Engineer: The binder covers one face of the target where helix residues meet a strand and the loops beside it. The target is an antibiotic biosynthesis monooxygenase from Pseudomonadota, and the binder is a 64-residue miniprotein that touches it with two helices.
Target sequence: MIEGLGFCVLYRARVHPDKESKYVAAWSRLTLRLRAERGALGSRLHRGGDGLWYAYAQWPSEEARAAAFRLPSVDPAAEAEVVDSIIEYFPEIHLDPVEDHLVPITSPLTM
Starting binder sequence: SPKAEIKAKLDGEWVTFYVDEKATEAEAMEKVKKDALDRGYDLIDRLNAQVEVEKAARRKAAAQ

Predicted complex (target, then binder):
Amino acid sequence: MIEGLGFCVLYRARVHPDKESKYVAAWSRLTLRLRAERGALGSRLHRGGDGLWYAYAQWPSEEARAAAFRLPSVDPAAEAEVVDSIIEYFPEIHLDPVEDHLVPITSPLTM
Amino acid sequence: SPKAEIKAKLDGEWVTFYVDEKATEAEAMEKVKKDALDRGYDLIDRLNAQVEVEKAARRKAAAQ
Repeated sequence: MIEGLGFCVLYRARVHPDKESKYVAAWSRLTLRLRAERGALGSRLHRGGDGLWYAYAQWPSEEARAAAFRLPSVDPAAEAEVVDSIIEYFPEIHLDPVEDHLVPITSPLTM
Repeated sequence: SPKAEIKAKLDGEWVTFYVDEKATEAEAMEKVKKDALDRGYDLIDRLNAQVEVEKAARRKAAAQ
């Protein structure tokens, strides 16, 4: 059973090609702060094969996310860097998790 | 007082936000965030409006 995953969302964005490293770094700082301070349940960032970037994110509810984003930014500098690196956001896709059989990451990805 | 225009394409439509011409980037960002929220735009539309504020600030900085 997947507990606490009530609102699952896929963000889609086009990122400036020259700002991808900055985007990843700032996105990570912002995402970790949202998880630590605003009740977010985490997010995974993906470079899509279609040229877009995809962030899968989880919140306890859509209302919890809305409340979090009405508050002042957890990291205005990181937020500004993320926004500066974005060409355009596309409509989000809401996902209802039905089954989860992913293999957990059990080793570092770096060697 | 004189206003500057920040135009964003939200939900397929061009939308205009107005900010004080003398606003700092931070002030313009907060104004647009608040206005977009008050007008009922969803999170993604508000983020796209913020992207346009950053683009405008970058253009202004490059012109100096």
What does that surface offer, and how far can we trust what we say about it?

Analyst: It offers a greasy strip with charges around it. On the target, Phe69, Ala80, Val83, Ile86 and Tyr89 give the binder something to lie against, while Arg65, Arg70, Glu79, Asp84 and Glu92 bring charge. In the starting model, the binder's helix 1 contributes Lys33, in a salt bridge with the target's Glu79. Helix 2 contributes most of the rest, including Leu43, Ile44, Leu47, Asn48 and Val51. All of this is computed: a model predicts each structure, and its interface score, not a laboratory assay, says whether a variant gains or loses. Whether any of these designs really binds is unknown.

Engineer: Take the first variant, with two mutations: Lys33 to His on helix 1 and Val51 to Ile on helix 2. How does it compare with the starting design?

Analyst: It is expected to be a much weaker binder, so the starting design remains the working design. Before the change, Lys33 pairs with the target's Glu79, and Val51 rests against Val83, Ile86 and Tyr89. Afterwards the model can't place the binder with confidence, so the new contacts can't be read. One likely factor is that histidine carries a positive charge less reliably than lysine, but the two mutations come together and neither can be blamed alone.

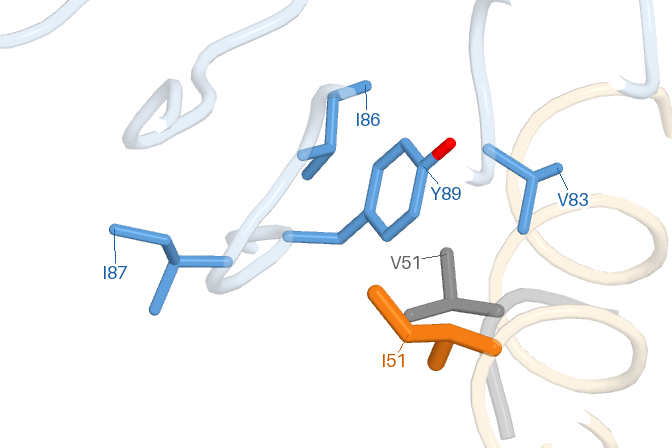
Val51 to Ile in close-up, with the old side chain gray, the new one orange and the target's Val83, Ile86, Ile87 and Tyr89 blue. Each close-up shows one of several predicted models, with close polar atoms joined by dashes; the description keeps to bonds found in a majority of the models.

Engineer: Next is a single mutation in the middle of helix 2, Leu47 to Lys. What happens?

Analyst: This variant is far inferior by the predicted score, and the working design stays. Leu47 lies against the ring of the target's Tyr89. With lysine there, the predicted placement is too uncertain to show a replacement contact. The probable reason is that a charged side chain is a poor substitute for a greasy one against that ring.

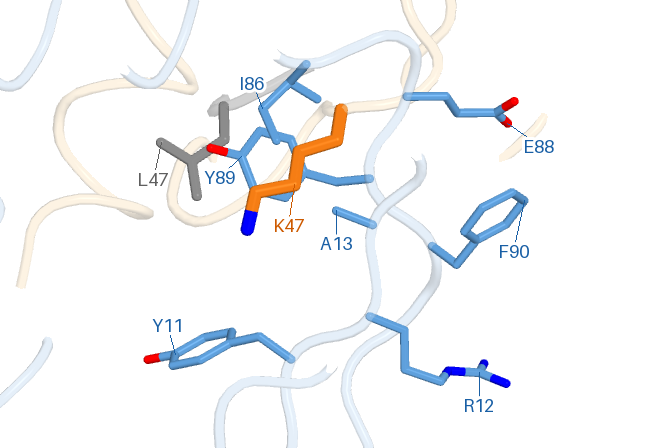
Leu47 to Lys, laid onto the earlier design's pose, with target residues including Tyr11, Ile86, Tyr89 and Phe90.

Engineer: Lys55 to Arg, further along helix 2, keeps the positive charge. Is that enough?

Analyst: No, the mutation is predicted to diminish binding greatly, and it is not carried forward. The side chain of Lys55 hydrogen-bonds to the backbone of the target's Ile87. The arginine variant has no reliable pose, so we can't tell whether that bond survives. Charge is unchanged, so the larger size of arginine may matter, though the contacts don't settle it.

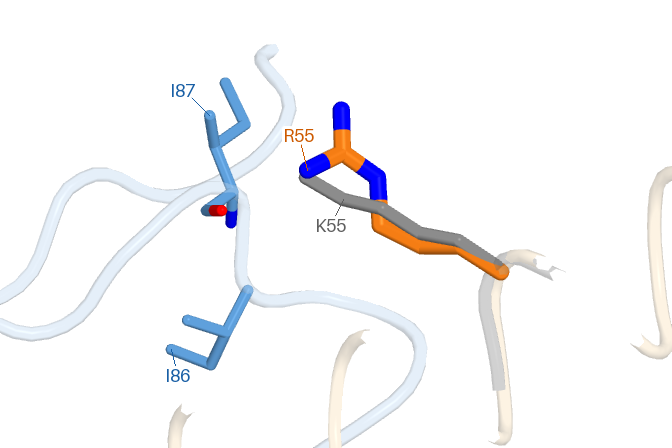
Lys55 to Arg, laid onto the earlier design's pose, beside the target's Ile86 and Ile87.

Engineer: What about Ile44 to Tyr, which puts an aromatic ring on helix 2?

Analyst: By the computed score it is much inferior to the working design, which we keep. Ile44 sits against the target's Tyr11, Tyr89 and Glu92. The model gives no trustworthy position for the tyrosine variant. Tyrosine is much bulkier than isoleucine, so crowding is a reasonable inference.

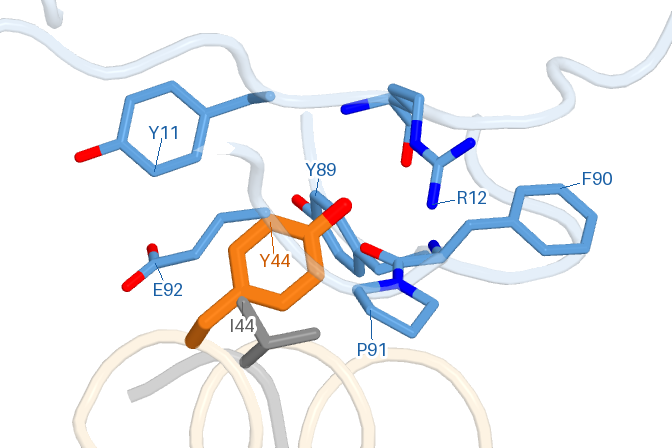
Ile44 to Tyr, laid onto the earlier design's pose, with target residues including Tyr11, Tyr89, Phe90 and Glu92.

Engineer: Then Leu43 to Glu, one residue earlier. The target has an arginine nearby, so could an acid find a partner?

Analyst: The predictions don't bear that out: this is expected to be a far weaker binder, and the working design is unchanged. Leu43 covers the target's Arg65 and Phe69. No dependable pose emerges for glutamate, so no pairing with Arg65 can be claimed. Most likely, a charged group gives up the greasy contact with Phe69.

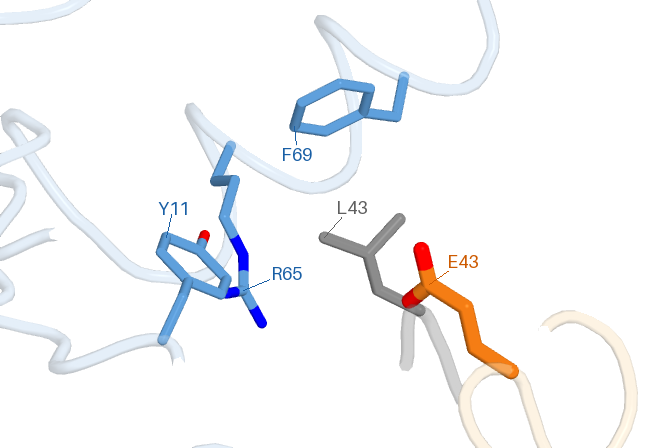
Leu43 to Glu in close-up, with the target's Tyr11, Arg65 and Phe69.

Engineer: Back on helix 1, Lys33 to Gln is tested alone. It stays polar but loses the charge. What does that do?

Analyst: It is predicted to diminish binding severely, so lysine stays in the working design. The salt bridge from Lys33 to the target's Glu79 is the contact at stake, and the glutamine variant has no confidently modelled interface to replace it. Since this mutation stands alone, it points to the positive charge: neutral glutamine can't form a salt bridge.

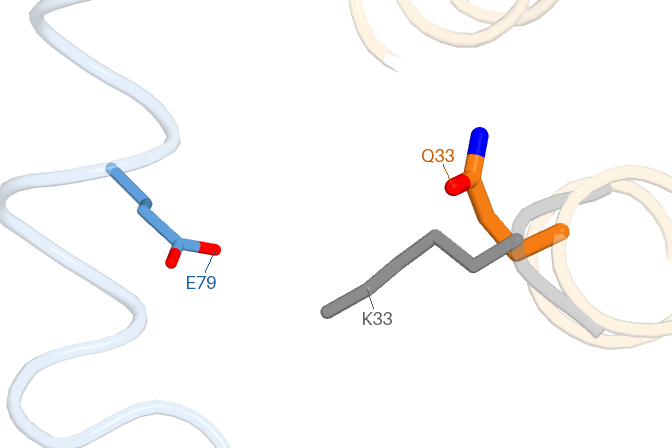
Lys33 to Gln in close-up, with the target's Glu79.

Engineer: Now a pair on helix 2: Asn48 to Val and Val51 to Met. Does extra greasy surface help?

Analyst: Not here. The pair is far inferior by the predicted score, and the working design stands. Asn48 rests on the target's Tyr89 and its side chain hydrogen-bonds to that residue's backbone, while Val51 touches Val83, Ile86 and Tyr89. The variant's pose is too doubtful to read. Valine's side chain can't hydrogen-bond, which may contribute, but the effects of the two mutations can't be separated.

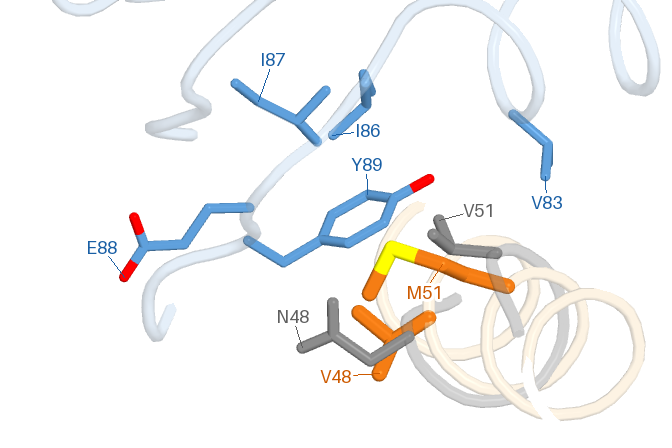
Val51 to Met and Asn48 to Val in close-up, with target residues including Val83, Ile86 and Tyr89.

Engineer: Another pair on helix 2: Ile44 to Ser and Arg46 to Ile. How does this one fare?

Analyst: Binding is predicted to be much weaker, and neither mutation is kept. Ile44 has its contacts with the target's Tyr11, Tyr89 and Glu92, whereas Arg46 only grazes Phe69. What either new residue touches is unclear, because the model is unsure of the whole arrangement. Serine is small and polar, so losing greasy contact at 44 is a plausible cause, with the change at 46 still a possible contributor.

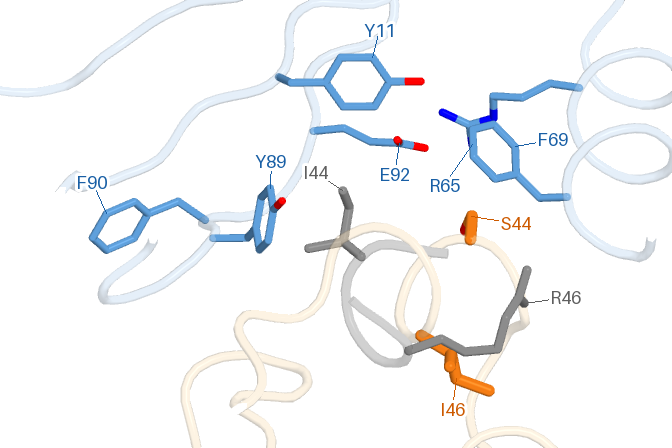
Ile44 to Ser and Arg46 to Ile, laid onto the earlier design's pose, with target residues including Tyr11, Phe69, Tyr89 and Glu92.

Engineer: This variant joins the two helices: Leu37 to Ile on helix 1 and Ile44 to Ala on helix 2. Is it any better?

Analyst: It is expected to be a far weaker binder than the working design, which carries on unaltered. Leu37 makes only slight contact with the target's Arg70 here, and Ile44 still lies against Tyr11, Tyr89 and Glu92. The new contacts can't be assigned with confidence. Alanine offers less greasy surface than isoleucine, which may be part of the loss, but the pair doesn't isolate it.

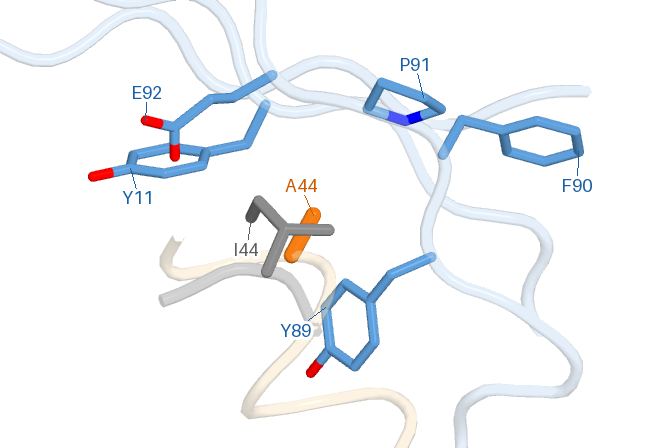
Ile44 to Ala in close-up, with target residues including Tyr11, Tyr89, Phe90 and Glu92.

Engineer: Position 47 again, this time Leu47 to Met. What do the predictions say?

Analyst: The variant is superior by the predicted score and becomes the working design. Leu47 rests against the target's Tyr89, and so does Met47. Both side chains are uncharged and greasy, which fits the contact being kept, but the contact list doesn't explain why methionine scores better.

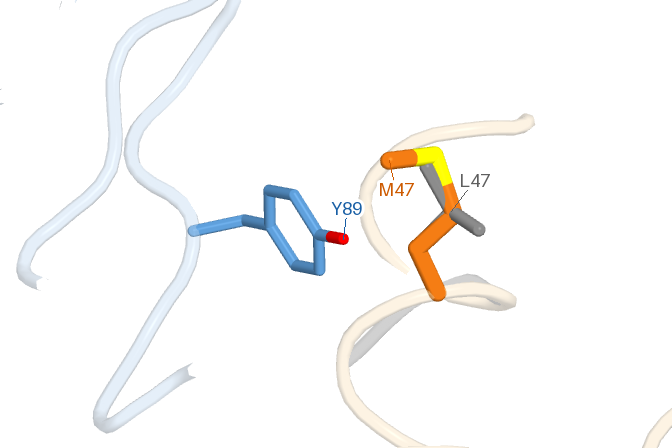
Leu47 to Met in close-up, with the target's Tyr89.

Engineer: With Met47 in place, the next pair is Ile44 to Val and Arg46 to Ala. Where does that leave us?

Analyst: The pair is predicted to boost binding, and both mutations are carried forward. Val44 keeps the contacts with the target's Tyr89 and Glu92 but loses Tyr11. Ala46 has no steady contact, where Arg46 had a slight one with Phe69. Elsewhere, the binder's Met29 now meets Ala80 and Val83, which may help. Against that, Glu54 loses Val83, and Glu25 comes near Asp84, a like charge. The gain belongs to the pair, since neither mutation is tested alone.

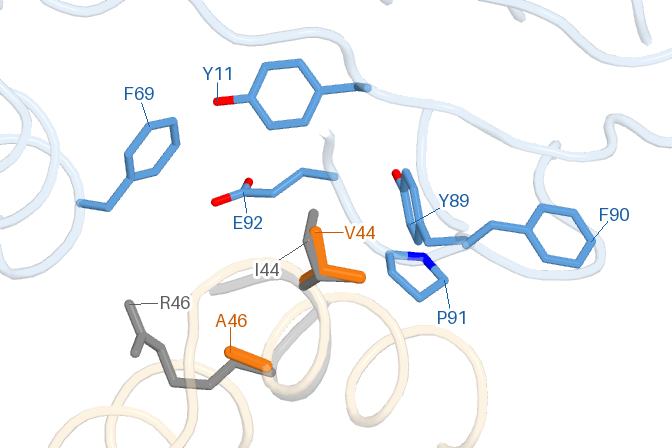
Ile44 to Val and Arg46 to Ala in close-up, with target residues including Tyr11, Phe69, Tyr89 and Glu92.

Engineer: From that design, Leu37 to Ala trims a side chain on helix 1. Is it tolerated?

Analyst: It is expected to be a weaker binder, though the drop isn't among the large ones, and Leu37 stays. In the working design, Leu37 lies against the target's Phe69, and its backbone hydrogen-bonds to Arg70. Ala37 holds neither contact steadily. The smaller side chain probably leaves Phe69 less well covered.

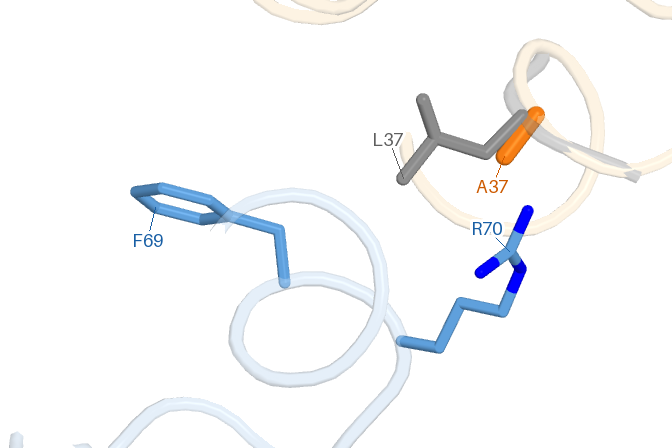
Leu37 to Ala in close-up, with the target's Phe69 and Arg70.

Engineer: Next, Leu43 to Ile comes with Glu54 to Trp, both on helix 2. Does the large aromatic ring pay off?

Analyst: The variant is inferior by the predicted score, by a plain margin, and the working design holds. Yet Ile43 still covers the target's Arg65 and Phe69. Glu54 sits beside Asp84 with a like charge, whereas Trp54 reaches Ala80, Val83 and Asp84 and hydrogen-bonds to the backbone of Ala80. Met29 and Leu37 also gain contacts, with Glu79 and Arg70. These contacts give no reason for the loss, so it remains unexplained.

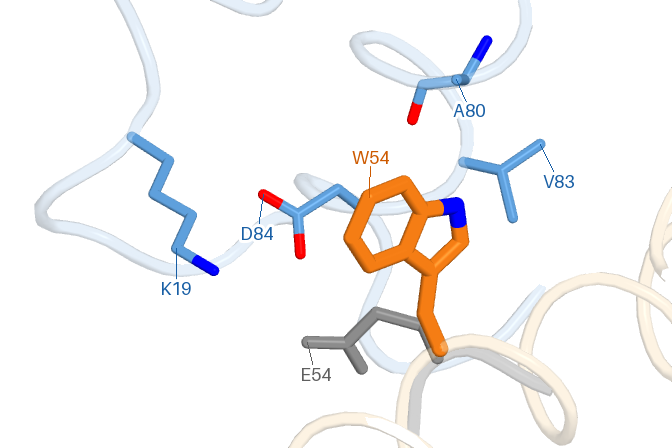
Glu54 to Trp in close-up, with the target's Lys19, Ala80, Val83 and Asp84.

Engineer: Helix 1 again, with Ala26 to Phe and Glu30 to Val. What changes?

Analyst: Binding is predicted to fall sharply, and both original residues remain. Ala26 has only slight contact with the target's Pro76 and Ala80. Glu30 hydrogen-bonds through its side chain to the backbone of Ser73, despite sitting near the like-charged Glu79. The new pose is too uncertain to compare. Valine can't supply that side-chain hydrogen bond, a possible cause, but the bulk of Phe26 could matter as well.

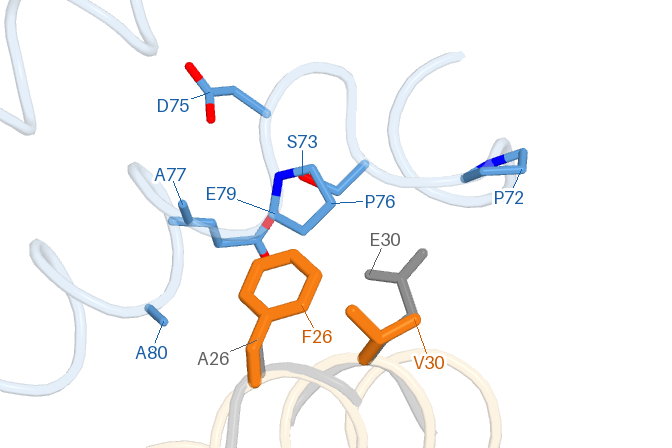
Glu30 to Val and Ala26 to Phe, laid onto the earlier design's pose, with target residues including Ser73, Pro76, Glu79 and Ala80.

Engineer: Then Asn48 to Asp with Gln50 to Gly. Can helix 2 take these?

Analyst: The model says not: a much weaker binder is expected, and the working design is kept. Asn48 has its contact with the target's Tyr89 and the hydrogen bond to that residue's backbone. Gln50 hydrogen-bonds to Glu79 and touches Val83. None of this can be traced reliably in the variant. Glycine has no side chain to make Gln50's contacts, but aspartate arrives at the same time, so the blame is shared.

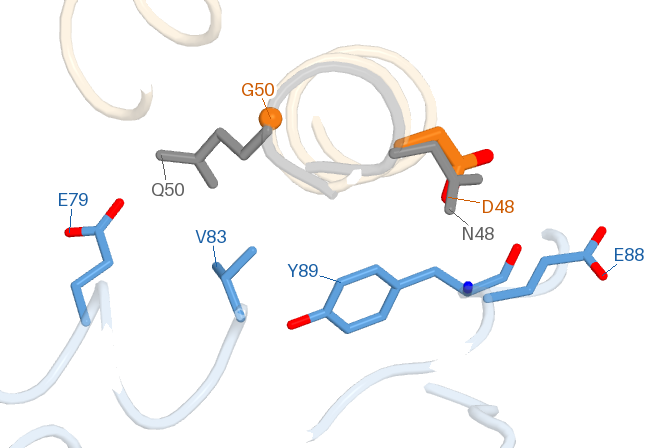
Asn48 to Asp and Gln50 to Gly, laid onto the earlier design's pose, with the target's Glu79, Val83, Glu88 and Tyr89.

Engineer: What about Leu43 to Ala together with Asn48 to Lys?

Analyst: This pair is far inferior by the predicted score, so neither mutation goes forward. Leu43 covers the target's Arg65 and Phe69, and Asn48 holds Tyr89 as before. The variant's interface isn't predicted clearly enough to say what replaces them. Less greasy surface at 43 may contribute, though the lysine at 48 can't be ruled out.

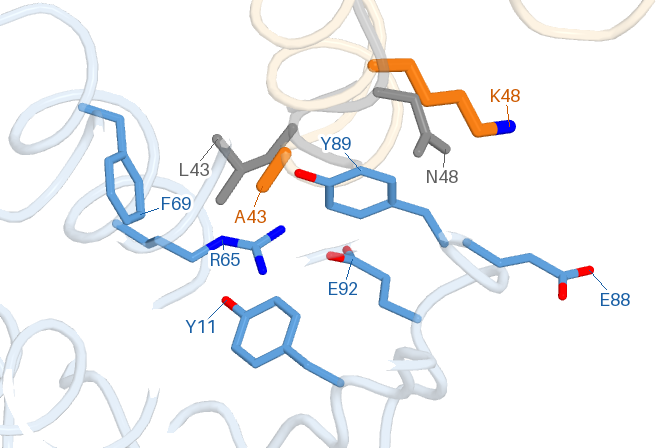
Leu43 to Ala and Asn48 to Lys in close-up, with target residues including Arg65, Phe69, Tyr89 and Glu92.

Engineer: Asn48 to Met is a single mutation at that same position. Does it clarify things?

Analyst: It does. Binding is predicted to drop greatly, and Asn48 stays. Met48 still rests on the target's Tyr89, but the hydrogen bond to the backbone there is gone. Val51 also loses Ile86, and the binder's Asp42 comes near the like-charged Glu92. New contacts from Lys33 to Glu79 and from Leu43 to Tyr11 don't make up for this. The lost hydrogen bond is the likeliest reason, as methionine's greasy side chain is a poor stand-in for asparagine's polar one.

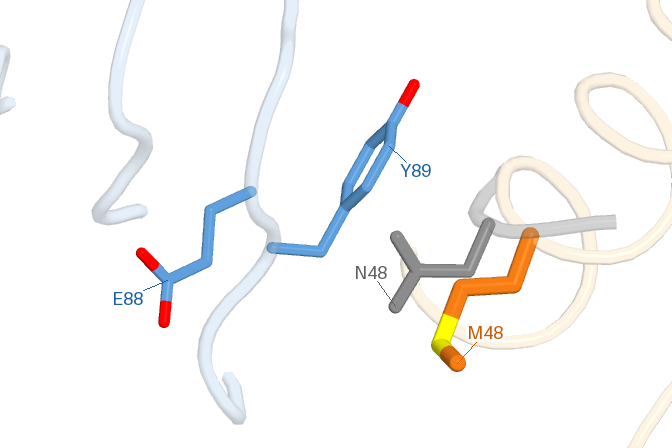
Asn48 to Met in close-up, with the target's Glu88 and Tyr89.

Engineer: That is the last variant. Which design is the overall best?

Analyst: The one carrying Leu47 to Met, Ile44 to Val and Arg46 to Ala. It is predicted to be a stronger binder than the starting design, with a confidently modelled interface.
Final binder sequence: SPKAEIKAKLDGEWVTFYVDEKATEAEAMEKVKKDALDRGYDLVDAMNAQVEVEKAARRKAAAQ

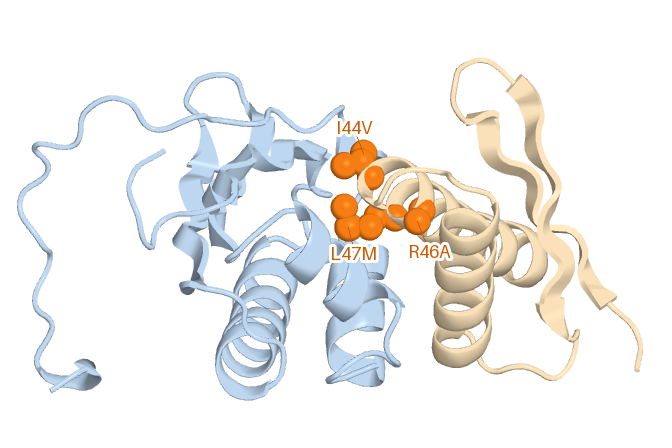
The whole final complex, with the target pale blue, the binder pale orange and the side chains that differ from the start as orange spheres.

Engineer: So what does this target want from a binder?

Analyst: The predictions favor a greasy core with a few exact polar contacts. Against the target's Tyr89, position 47 wants an uncharged, greasy side chain: methionine ranks above leucine, and lysine fails badly. Position 44 seems to suit a mid-sized greasy residue. Tyrosine fails alone, serine and alanine fail in pairs, and valine succeeds only alongside Ala46. Facing Phe69, leucine is favored at 37 and 43. Alanine at 37 and glutamate at 43 each do worse alone, while the other changes there come in pairs.

Engineer: And the polar positions?

Analyst: Position 33 wants lysine's positive charge opposite Glu79. Position 48 wants asparagine, which both touches Tyr89 and bonds to its backbone; methionine alone keeps only the touch, and valine, aspartate and lysine all fail in pairs. Lysine is favored at 55, where even arginine does much worse. Val51, Gln50 and Glu30 look worth keeping, but their changes are tested only in pairs, so that advice is weaker. What to avoid is charge at 43 or 47, a bulky ring at 44, and trading the polar contacts at 33 or 48 for something merely similar in size or greasier. Added contacts are no guarantee either, as the pair with Trp54 shows.